# Recognition of ribosomal protein eL30 by an antibody Fv

The target was eL30, a protein of the large ribosomal subunit, from Yarrowia lipolytica.

Target sequence: MTAPKSKKSGDNVNAKLGLAIKSGKYTLGYKSTIKALRQGKAKLVIIAGNTPALRKSEIEYYAMLAKCTVHHFQGGNNELGTSCGRLFRVGAVTIMDAGDSDILTAELS

Starting heavy and light variable domains: VH: QVQLVQSGAEVKKPGASVKVSCKASGYTFTDYLMHWVRQAPGQGLEWMGRIYPEVGETKYAPRLQDRVTMTRDTSTSTVYMELSSLRSEDTAVYYCARPEGGGSIAYWGQGTTVTVSS VL: DVVMTQSPLSLPVTLGQPASISCKSSQSLVDLGGDTRLHWFQQRPGQSPRRLIYKVSNRDSGVPDRFSGSGSGTDFTLKISRVEAEDVGVYYCMQSVQAVRTFGQGTRLEIK

Here is the predicted structure of the unmutated complex.
């Protein structure tokens, strides 16, 4: 009898995000995310779990207008920063070109 | 310059395994996926799977998932594709290939001919 | 898996004339970001495949402008405005909207 092994989507998202940062086009942070959404350049927005509610709501509003998918990261801005290969906290990440990454496939979750 | 150099031709009997290598140079090995695609004589292209060398994560075509294993050695910038329980239908040219921007495949190895015969 | 169906499978063409190759997918190739992940490859006789066009209509570096791609959703077309002798080979479409990539069957272009 084999115990079921759970595949965490967070681990898959981390690998996919890391590759998108290395091989694609992106921007980090709240202001640059709003700018990318307003310019129609955003393909996917990832919001850290501890992003302040007002900022989260504003990002979601602009993403709705831009018809851009929002992914709510299963972690705080510390963990999201690390997943982007950074030594600082990241509250939001915008993917403008996924490059070689599968982060924009239907399998994100 | 990006180069993908594959191991030499192989002749195998049904039921055996084959392991094809692909040595990468001219770029940062761990920054790109590596795909494997095969082509039977006179036939089209069949995607076999891909590996992300940074962490070793793989995705395989469902038809081959039970028989294919992809690995890498980051110290030699080499990926490996192993196909087990070989059949005559596995006779093909096997390519490693690296993507470049846009999520598509751009650089191809020279191909490795694997012949499975009794 | 996404099934990719090409037509015609064999395409004899007179030099200097246009050629058109169809690729149809079993489901939408639009990804989460709104990009359509359909790509075209050329394989000349005795050579490895080469990318021509990525994401429907973007020509790869070094690809002549007589090659163009179009389409949306599930229906796609590769066009060669004026076929040259060097265009002989097999053309494949491929989707990358799912992690499992799939190719069309290929279209063999030959000079009459």
């Amino acid at each position: 009898m084999t115990a079921p092994k759970s595949k965490k989507s967070g681990d898959n998202v981390n690998a996919k995000l890391g590759l998108a940062i290395k091989s694609g086009k992106y921007t980090l942070g709240y202001k640059s995310t709003i700018k990318a959404l307003r310019q129609g350049k955003a393909k996917l927005v990832i919001i850290a779990g501890n992003t302040p509610a007002l900022r989260k709501s504003e990002i979601e509003y602009y993403a709705m207008l831009a018809k851009c998918t929002v992914h709510h990261f299963q972690g705080g801005n510390n963990e999201l920063g690390t997943s982007c290969g950074r030594l600082f906290r990241v509250g939001a990440v915008t993917i403008m070109d996924a490059g070689d990454s599968d982060i924009l496939t239907a399998e994100l979750s | 310059q990006v180069q993908l150099v594959q191991s030499g031709a192989e002749v195998k009997k049904p039921g055996a395994s084959v392991k094809v290598s692909c040595k990468a140079s001219g770029y940062t090995f761990t920054d790109y996926l590596m795909h494997w695609v095969r082509q039977a004589p006179g036939q089209g292209l069949e995607w076999m799977g891909r590996i992300y060398p940074e962490v070793g994560e793989t995705k395989y075509a469902p038809r081959l998932q039970d028989r294919v294993t992809m690995t890498r050695d980051t110290s030699t910038s080499t990926v490996y594709m192993e196909l087990s329980s070989l059949r005559s239908e596995d006779t093909a040219v096997y390519y490693c290939a690296r993507p470049e921007g846009g999520g598509s495949i751009a650089y191809w190895g020279q191909g490795t001919t694997v012949t499975v015969s009794s | 898996d996404v099934v990719m169906t090409q037509s015609p499978l064999s395409l004899p063409v007179t030099l200097g004339q246009p050629a058109s190759i169809s690729c149809k997918s079993s489901q939408s190739l639009v990804d989460l970001g709104g990009d359509t992940r359909l790509h075209w490859f050329q394989q000349r006789p005795g050579q490895s495949p080469r990318r021509l066009i990525y994401k429907v209509s973007n020509r790869d570096s070094g690809v002549p402008d007589r090659f163009s791609g179009s389409g949306s959703g599930t229906d796609f077309t590769l066009k060669i405005s004026r076929v040259e002798a060097e265009d002989v080979g097999v053309y494949y479409c491929m989707q990358s909207v799912q992690a499992v990539r799939t190719f069309g069957q290929g279209t063999r272009l030959e000079i009459k």

The site combined a helix bearing A15, L19 and K22, the strand residue K43, and a loop carrying acidic D100 and D102 and hydrophobic L104. Numbering is sequential along each chain. Binder residues are marked heavy or light, and unmarked residues belong to the target. All structures and effects on binding were computed rather than measured.

Each step modified the template, the best design up to that point.

## Heavy E54D/K59R/G103Y and light G33W

Given these replacements, the model expected greatly diminished binding. No reliable pose emerged. In the template, heavy E54 formed a salt bridge with K22 and heavy G103 a backbone hydrogen bond with G99. Shortening the acid or enlarging the glycine could have disturbed these, but neither was tested alone.

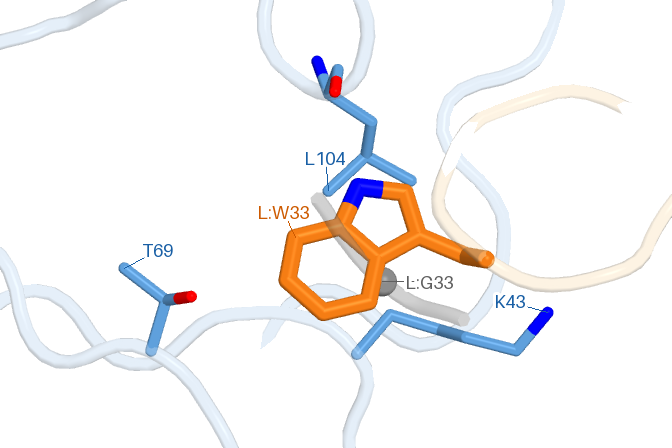
Light G33W, with the old side chain gray, the new one orange and target K43, T69 and L104 blue. Only one of the repeated predictions is pictured each time, with dashes for its possible hydrogen bonds; the discussion ignores those that don't recur across predictions.

## Heavy L33R/E54W/P99N and light G33W

With this set, affinity was predicted to fall steeply. The Fv could not be placed with confidence. The replacements removed the acid facing K22, the leucine against L19 and D100, and the proline against D100. Light G33W recurred from the previous step, which did not establish it as the cause.

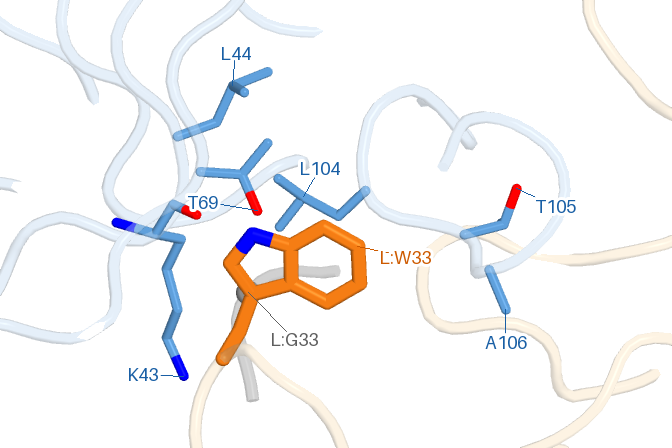
Light G33W with target K43, L44, L104 and T105.

## Light L32M

Light L32M counted as a loser for predicted binding. Methionine kept leucine's backbone hydrogen bond with L104 and its packing against L104, T105 and L108, and also reached L44. Elsewhere, however, heavy R50 lost its salt bridge with D102, which may have outweighed the extra hydrophobic contact.

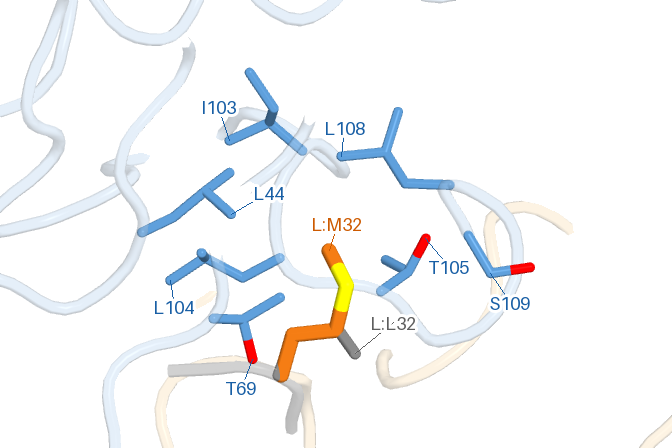
Light L32M with target L44, L104, T105 and L108.

## Heavy E57H

The heavy E57H change seemed to do little to modelled binding, and the template stood. Glutamate had only grazed N12 and A15, and histidine did likewise while also brushing D11. Heavy R50 gained a salt bridge with D11 as heavy D31 lost one with K22, possibly an even exchange.

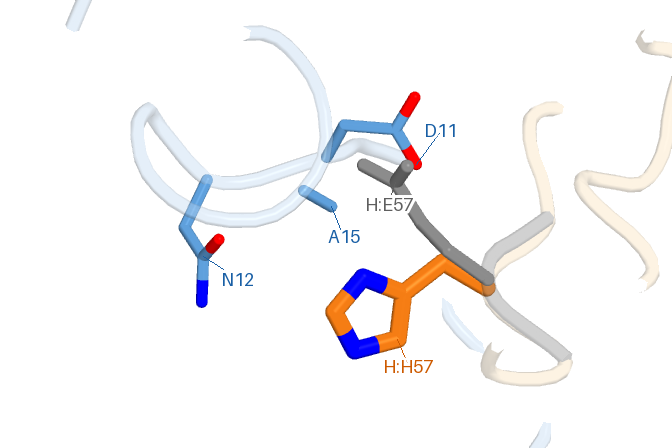
Heavy E57H with target D11, N12 and A15, the old binder laid onto the new pose.

## Heavy E100D

Due to heavy E100D, the computed interaction was reinforced, and this design became the template. Glutamate had made no steady contact. The shorter aspartate lay near target D100, an ordinarily repulsive pairing, but the backbones of heavy G102 and heavy G103 gained hydrogen bonds to that same target residue. The benefit probably came indirectly, through the shape of CDR-H3.

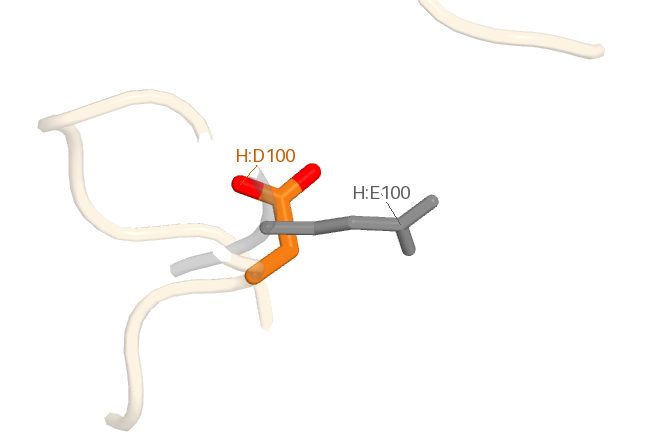
Heavy E100D, with no target residue close enough to be drawn.

## Heavy L33K/G101I and light A99S/V100P

The prediction here read as a probable loss in affinity. Lysine kept leucine's packing against L19 and added a salt bridge with D102. However, the pose shifted, isoleucine settled against S23 and G24, and heavy positions 101 and 102 lost their backbone hydrogen bonds to D100. Neither light replacement made lasting contact.

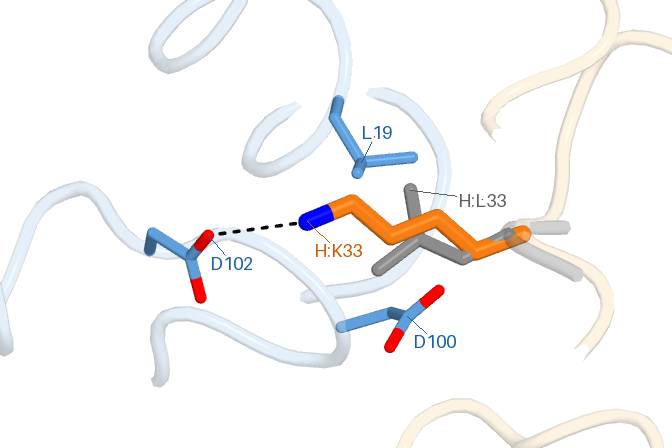
Heavy L33K with target L19, D100 and D102.

## Light L32H

Given light L32H, the model expected essentially unaltered binding, so leucine stayed. Histidine preserved the backbone bond and packing with L104 and added hydrogen bonds to the backbones of T105 and A106. Losses at the helix, including heavy Y52 against A15, may have offset these.

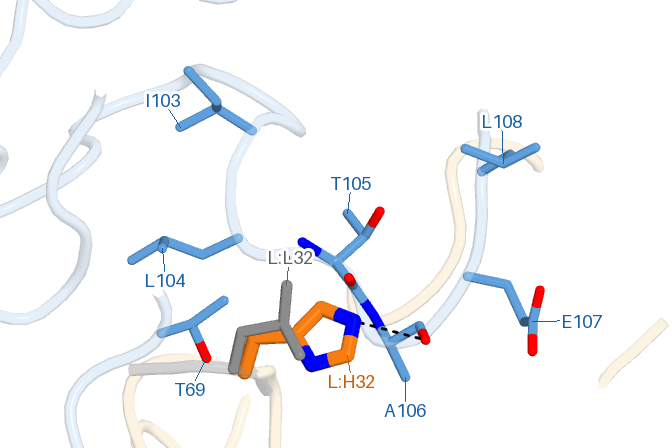
Light L32H with target L104, T105 and A106.

## Heavy G101S

With heavy G101S, affinity was expected to decrease. Glycine's backbone had hydrogen-bonded to D100, whereas serine merely brushed S23. Heavy G102 and heavy G103 also lost their bonds to D100, suggesting that in this template even a small side chain disturbed the glycine-rich loop.

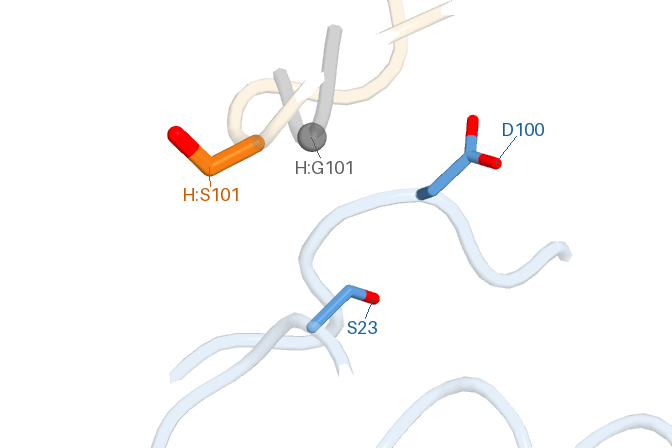
Heavy G101S with target S23 and D100.

## Light A99G

Light A99G counted as a winner for predicted binding and entered the template. Alanine in CDR-L3 had lightly touched D102 and T105, and glycine added only a glancing approach to E107. The contacts did not explain the gain, though greater backbone freedom was one possibility.

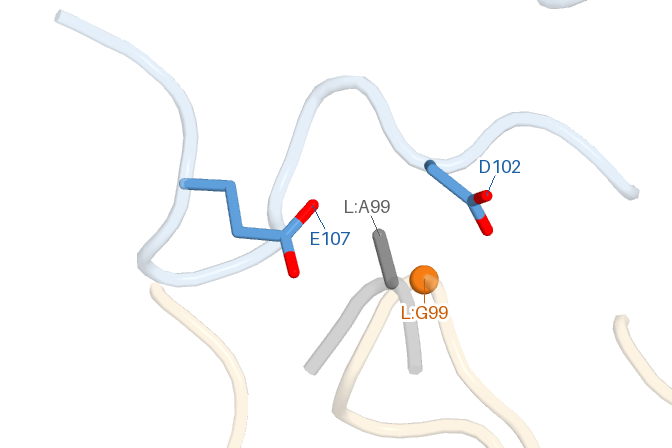
Light A99G with target D102 and E107.

## Heavy Y52M/E54Q/K59Y/G101E

This change seemed to hurt modelled binding badly. Methionine kept tyrosine's contact with A15 but not L19, glutamine reduced the K22 salt bridge to a hydrogen bond, and heavy K59Y gave up a salt bridge with E107. Heavy G101E lost its backbone bond to D100. Any of these could have contributed.

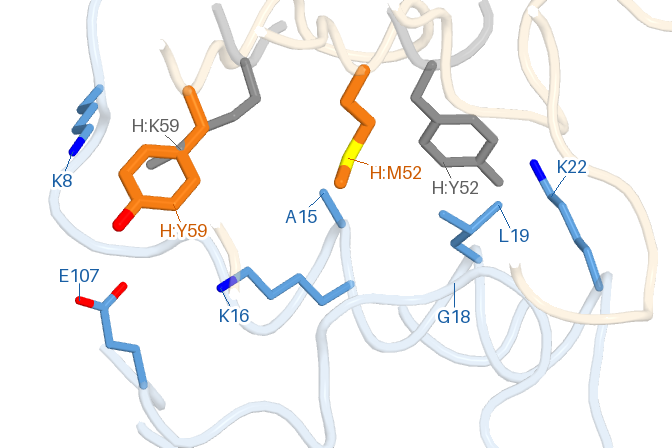
Heavy Y52M/K59Y with target K8, A15, K16, L19 and E107.

## Light R37Q

Due to light R37Q, the computed interaction was undermined. Arginine had only skimmed A98, G99 and S101, and glutamine held no steady contact. Its positive charge may have let arginine complement the acidic target loop without forming a salt bridge.

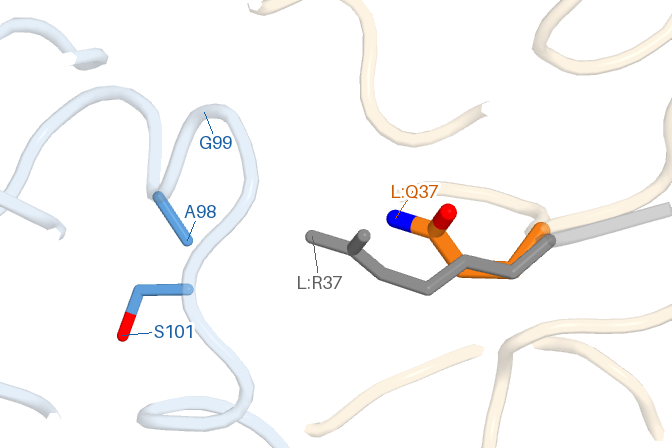
Light R37Q with target A98, G99 and S101.

## Heavy L33H/G101S/G102T and light V97I

The prediction read as a slight gain in affinity, and the whole set was carried forward. Histidine retained leucine's packing against L19 while also packing against D100 and hydrogen-bonding to it through side chain and backbone. Heavy positions 101 to 103 lost their backbone bonds to D100, and light position 97 remained marginal.

CDR-H1 thus appeared to take over the hold on D100 from CDR-H3. That might explain why heavy G101S, unfavorable alone, was tolerated here, although no single replacement could be credited.

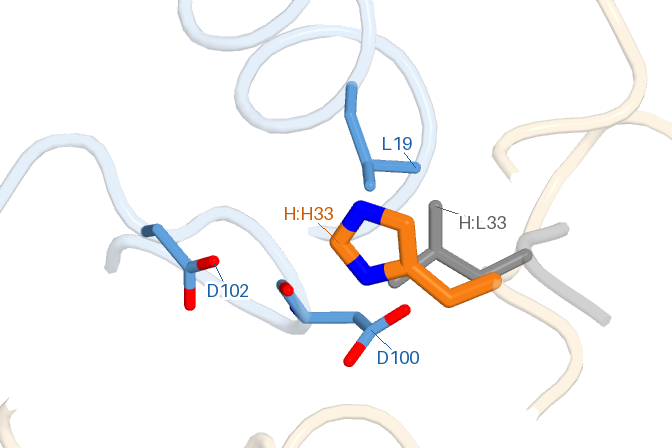
Heavy L33H with target L19, D100 and D102.

## Light V100R

Given light V100R, the model expected slightly diminished binding. Neither valine nor arginine engaged the target steadily. Heavy E57 lost its packing against A15 while other contacts formed, leaving the small decline without a clear explanation.

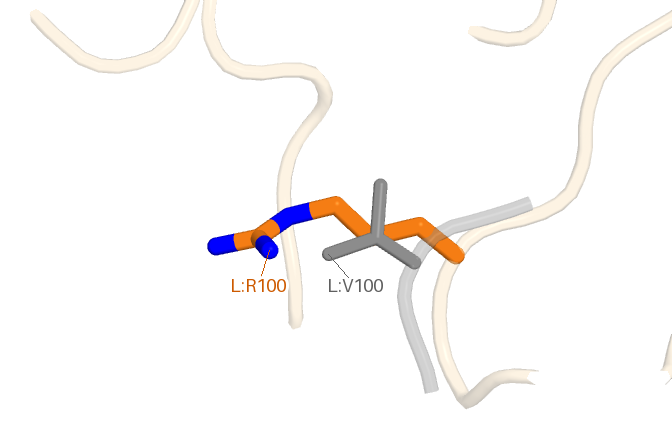
Light V100R, with no target residue near enough to be drawn.

## Light R101H

With light R101H, affinity was predicted to slip slightly. Arginine had formed a salt bridge with D102, which the shorter, mostly neutral histidine did not replace. Heavy R50 still paired with D102, perhaps cushioning the loss.

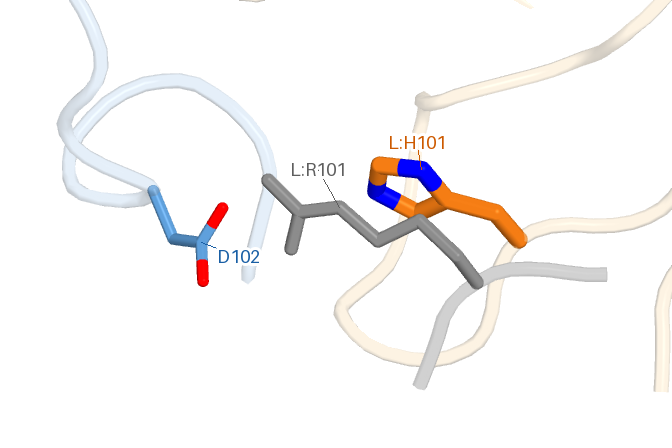
Light R101H with target D102.

## Light R37Y

Light R37Y came out a loser for predicted binding. Arginine had lain loosely along A98, S101, L104 and T105, whereas tyrosine only grazed K43. The pose shifted, and light D31 moved from L104 to K43. As with glutamine, removing the positive charge may have mattered.

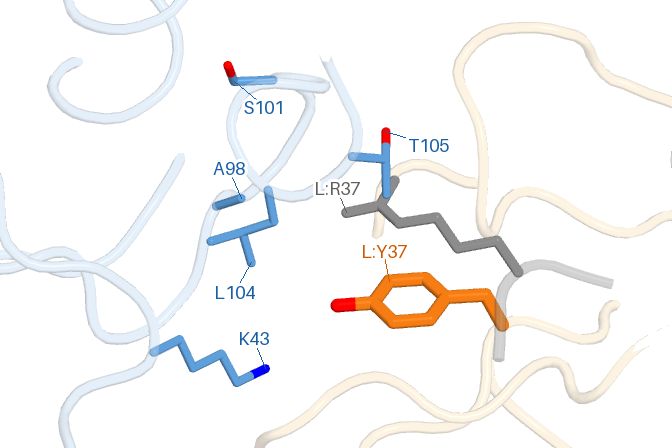
Light R37Y with target K43, A98, S101 and L104.

## Heavy H33P

The heavy H33P change seemed to hurt modelled binding severely. No dependable pose remained. Proline has neither histidine's polar ring nor a backbone amide hydrogen, so it probably could not sustain the bonds to D100, and it may also have distorted CDR-H1.

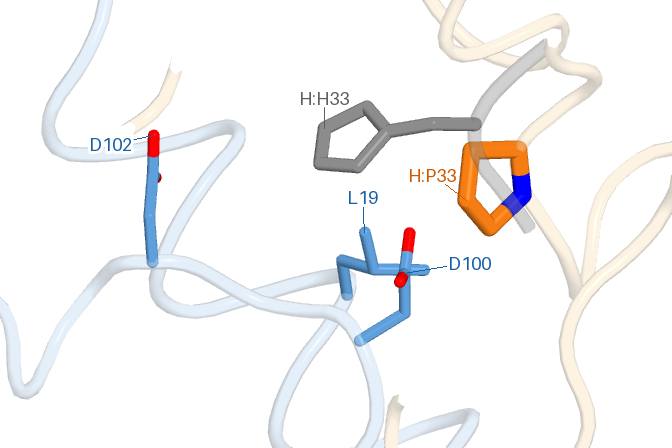
Heavy H33P with target L19, D100 and D102.

## Heavy Y52Q/E54Y/K59E and light Q98Y

Due to these replacements, the computed interaction was weakened. Heavy Y52Q gave up aromatic packing against A15 and L19, heavy E54Y exchanged the K22 salt bridge for packing, and heavy K59E brought a negative charge near D102. Light position 98 stayed peripheral. The heavy replacements were all plausible, but unseparated, causes.

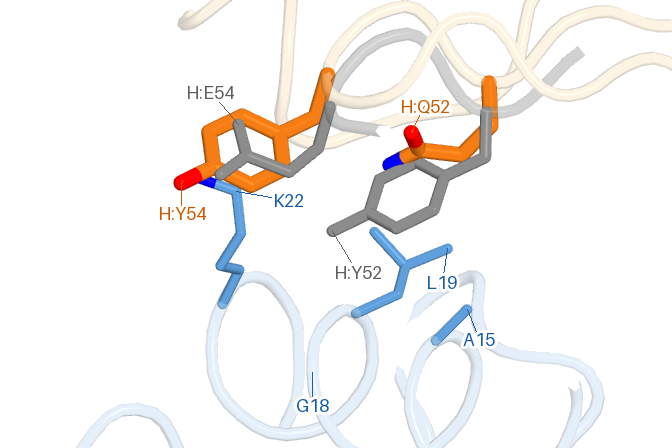
Heavy Y52Q/E54Y with target A15, L19 and K22.

## Heavy H33F

The prediction for heavy H33F read as a large loss in affinity. The complex had no trustworthy pose. Phenylalanine could not supply histidine's side-chain hydrogen bonds to D100. Since nonpolar leucine had been tolerated in earlier templates, the bulk of the rigid ring or the altered CDR-H3 probably mattered too.

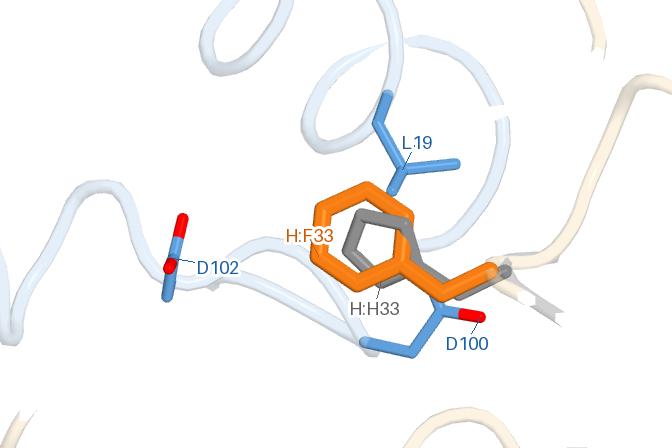
Heavy H33F with target L19, D100 and D102.

## The resulting design and what eL30 favored

The best design carried heavy L33H/E100D/G101S/G102T and light V97I/A99G. It was predicted to bind far better than the start, with moderate confidence in its interface.

Final sequences: VH: QVQLVQSGAEVKKPGASVKVSCKASGYTFTDYHMHWVRQAPGQGLEWMGRIYPEVGETKYAPRLQDRVTMTRDTSTSTVYMELSSLRSEDTAVYYCARPDSTGSIAYWGQGTTVTVSS VL: DVVMTQSPLSLPVTLGQPASISCKSSQSLVDLGGDTRLHWFQQRPGQSPRRLIYKVSNRDSGVPDRFSGSGSGTDFTLKISRVEAEDVGVYYCMQSIQGVRTFGQGTRLEIK

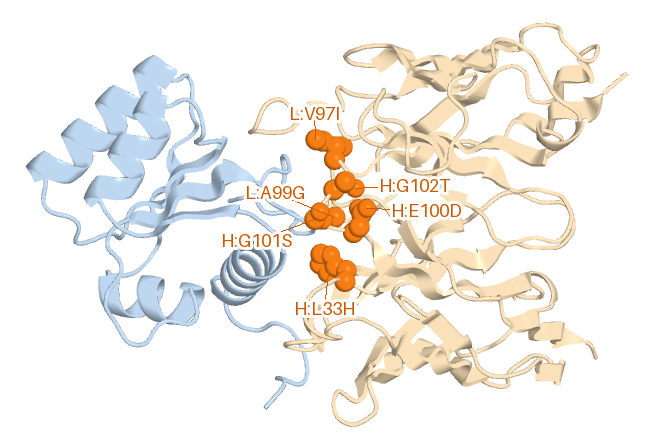
The whole final complex, with the target pale blue, the binder pale orange and side chains that differ from the start as orange spheres.

The predictions favored a binder that spanned the helix and the acidic loop. Histidine at heavy 33 joined the two, packing against L19 and hydrogen-bonding to D100, which heavy Y32 and heavy P99 also contacted. On the helix, the favored design kept aromatic heavy Y52 over A15 and L19 and acidic heavy E54 opposite K22, although neither was varied alone.

Charges were matched elsewhere too, with heavy R50 and light R101 at D102, light D35 at K43, and light R37 near the loop. Light position 32 held L104 by a backbone bond and packing, for which leucine and histidine served about equally. Smaller residues were preferred at heavy 100 (aspartate) and light 99 (glycine).

The predictions argued against proline or phenylalanine at heavy 33, methionine at light 32, serine introduced alone at heavy 101, and removal of the arginine at light 37 or, more mildly, light 101. New local contacts were no guarantee of better predicted binding when established ones were lost elsewhere.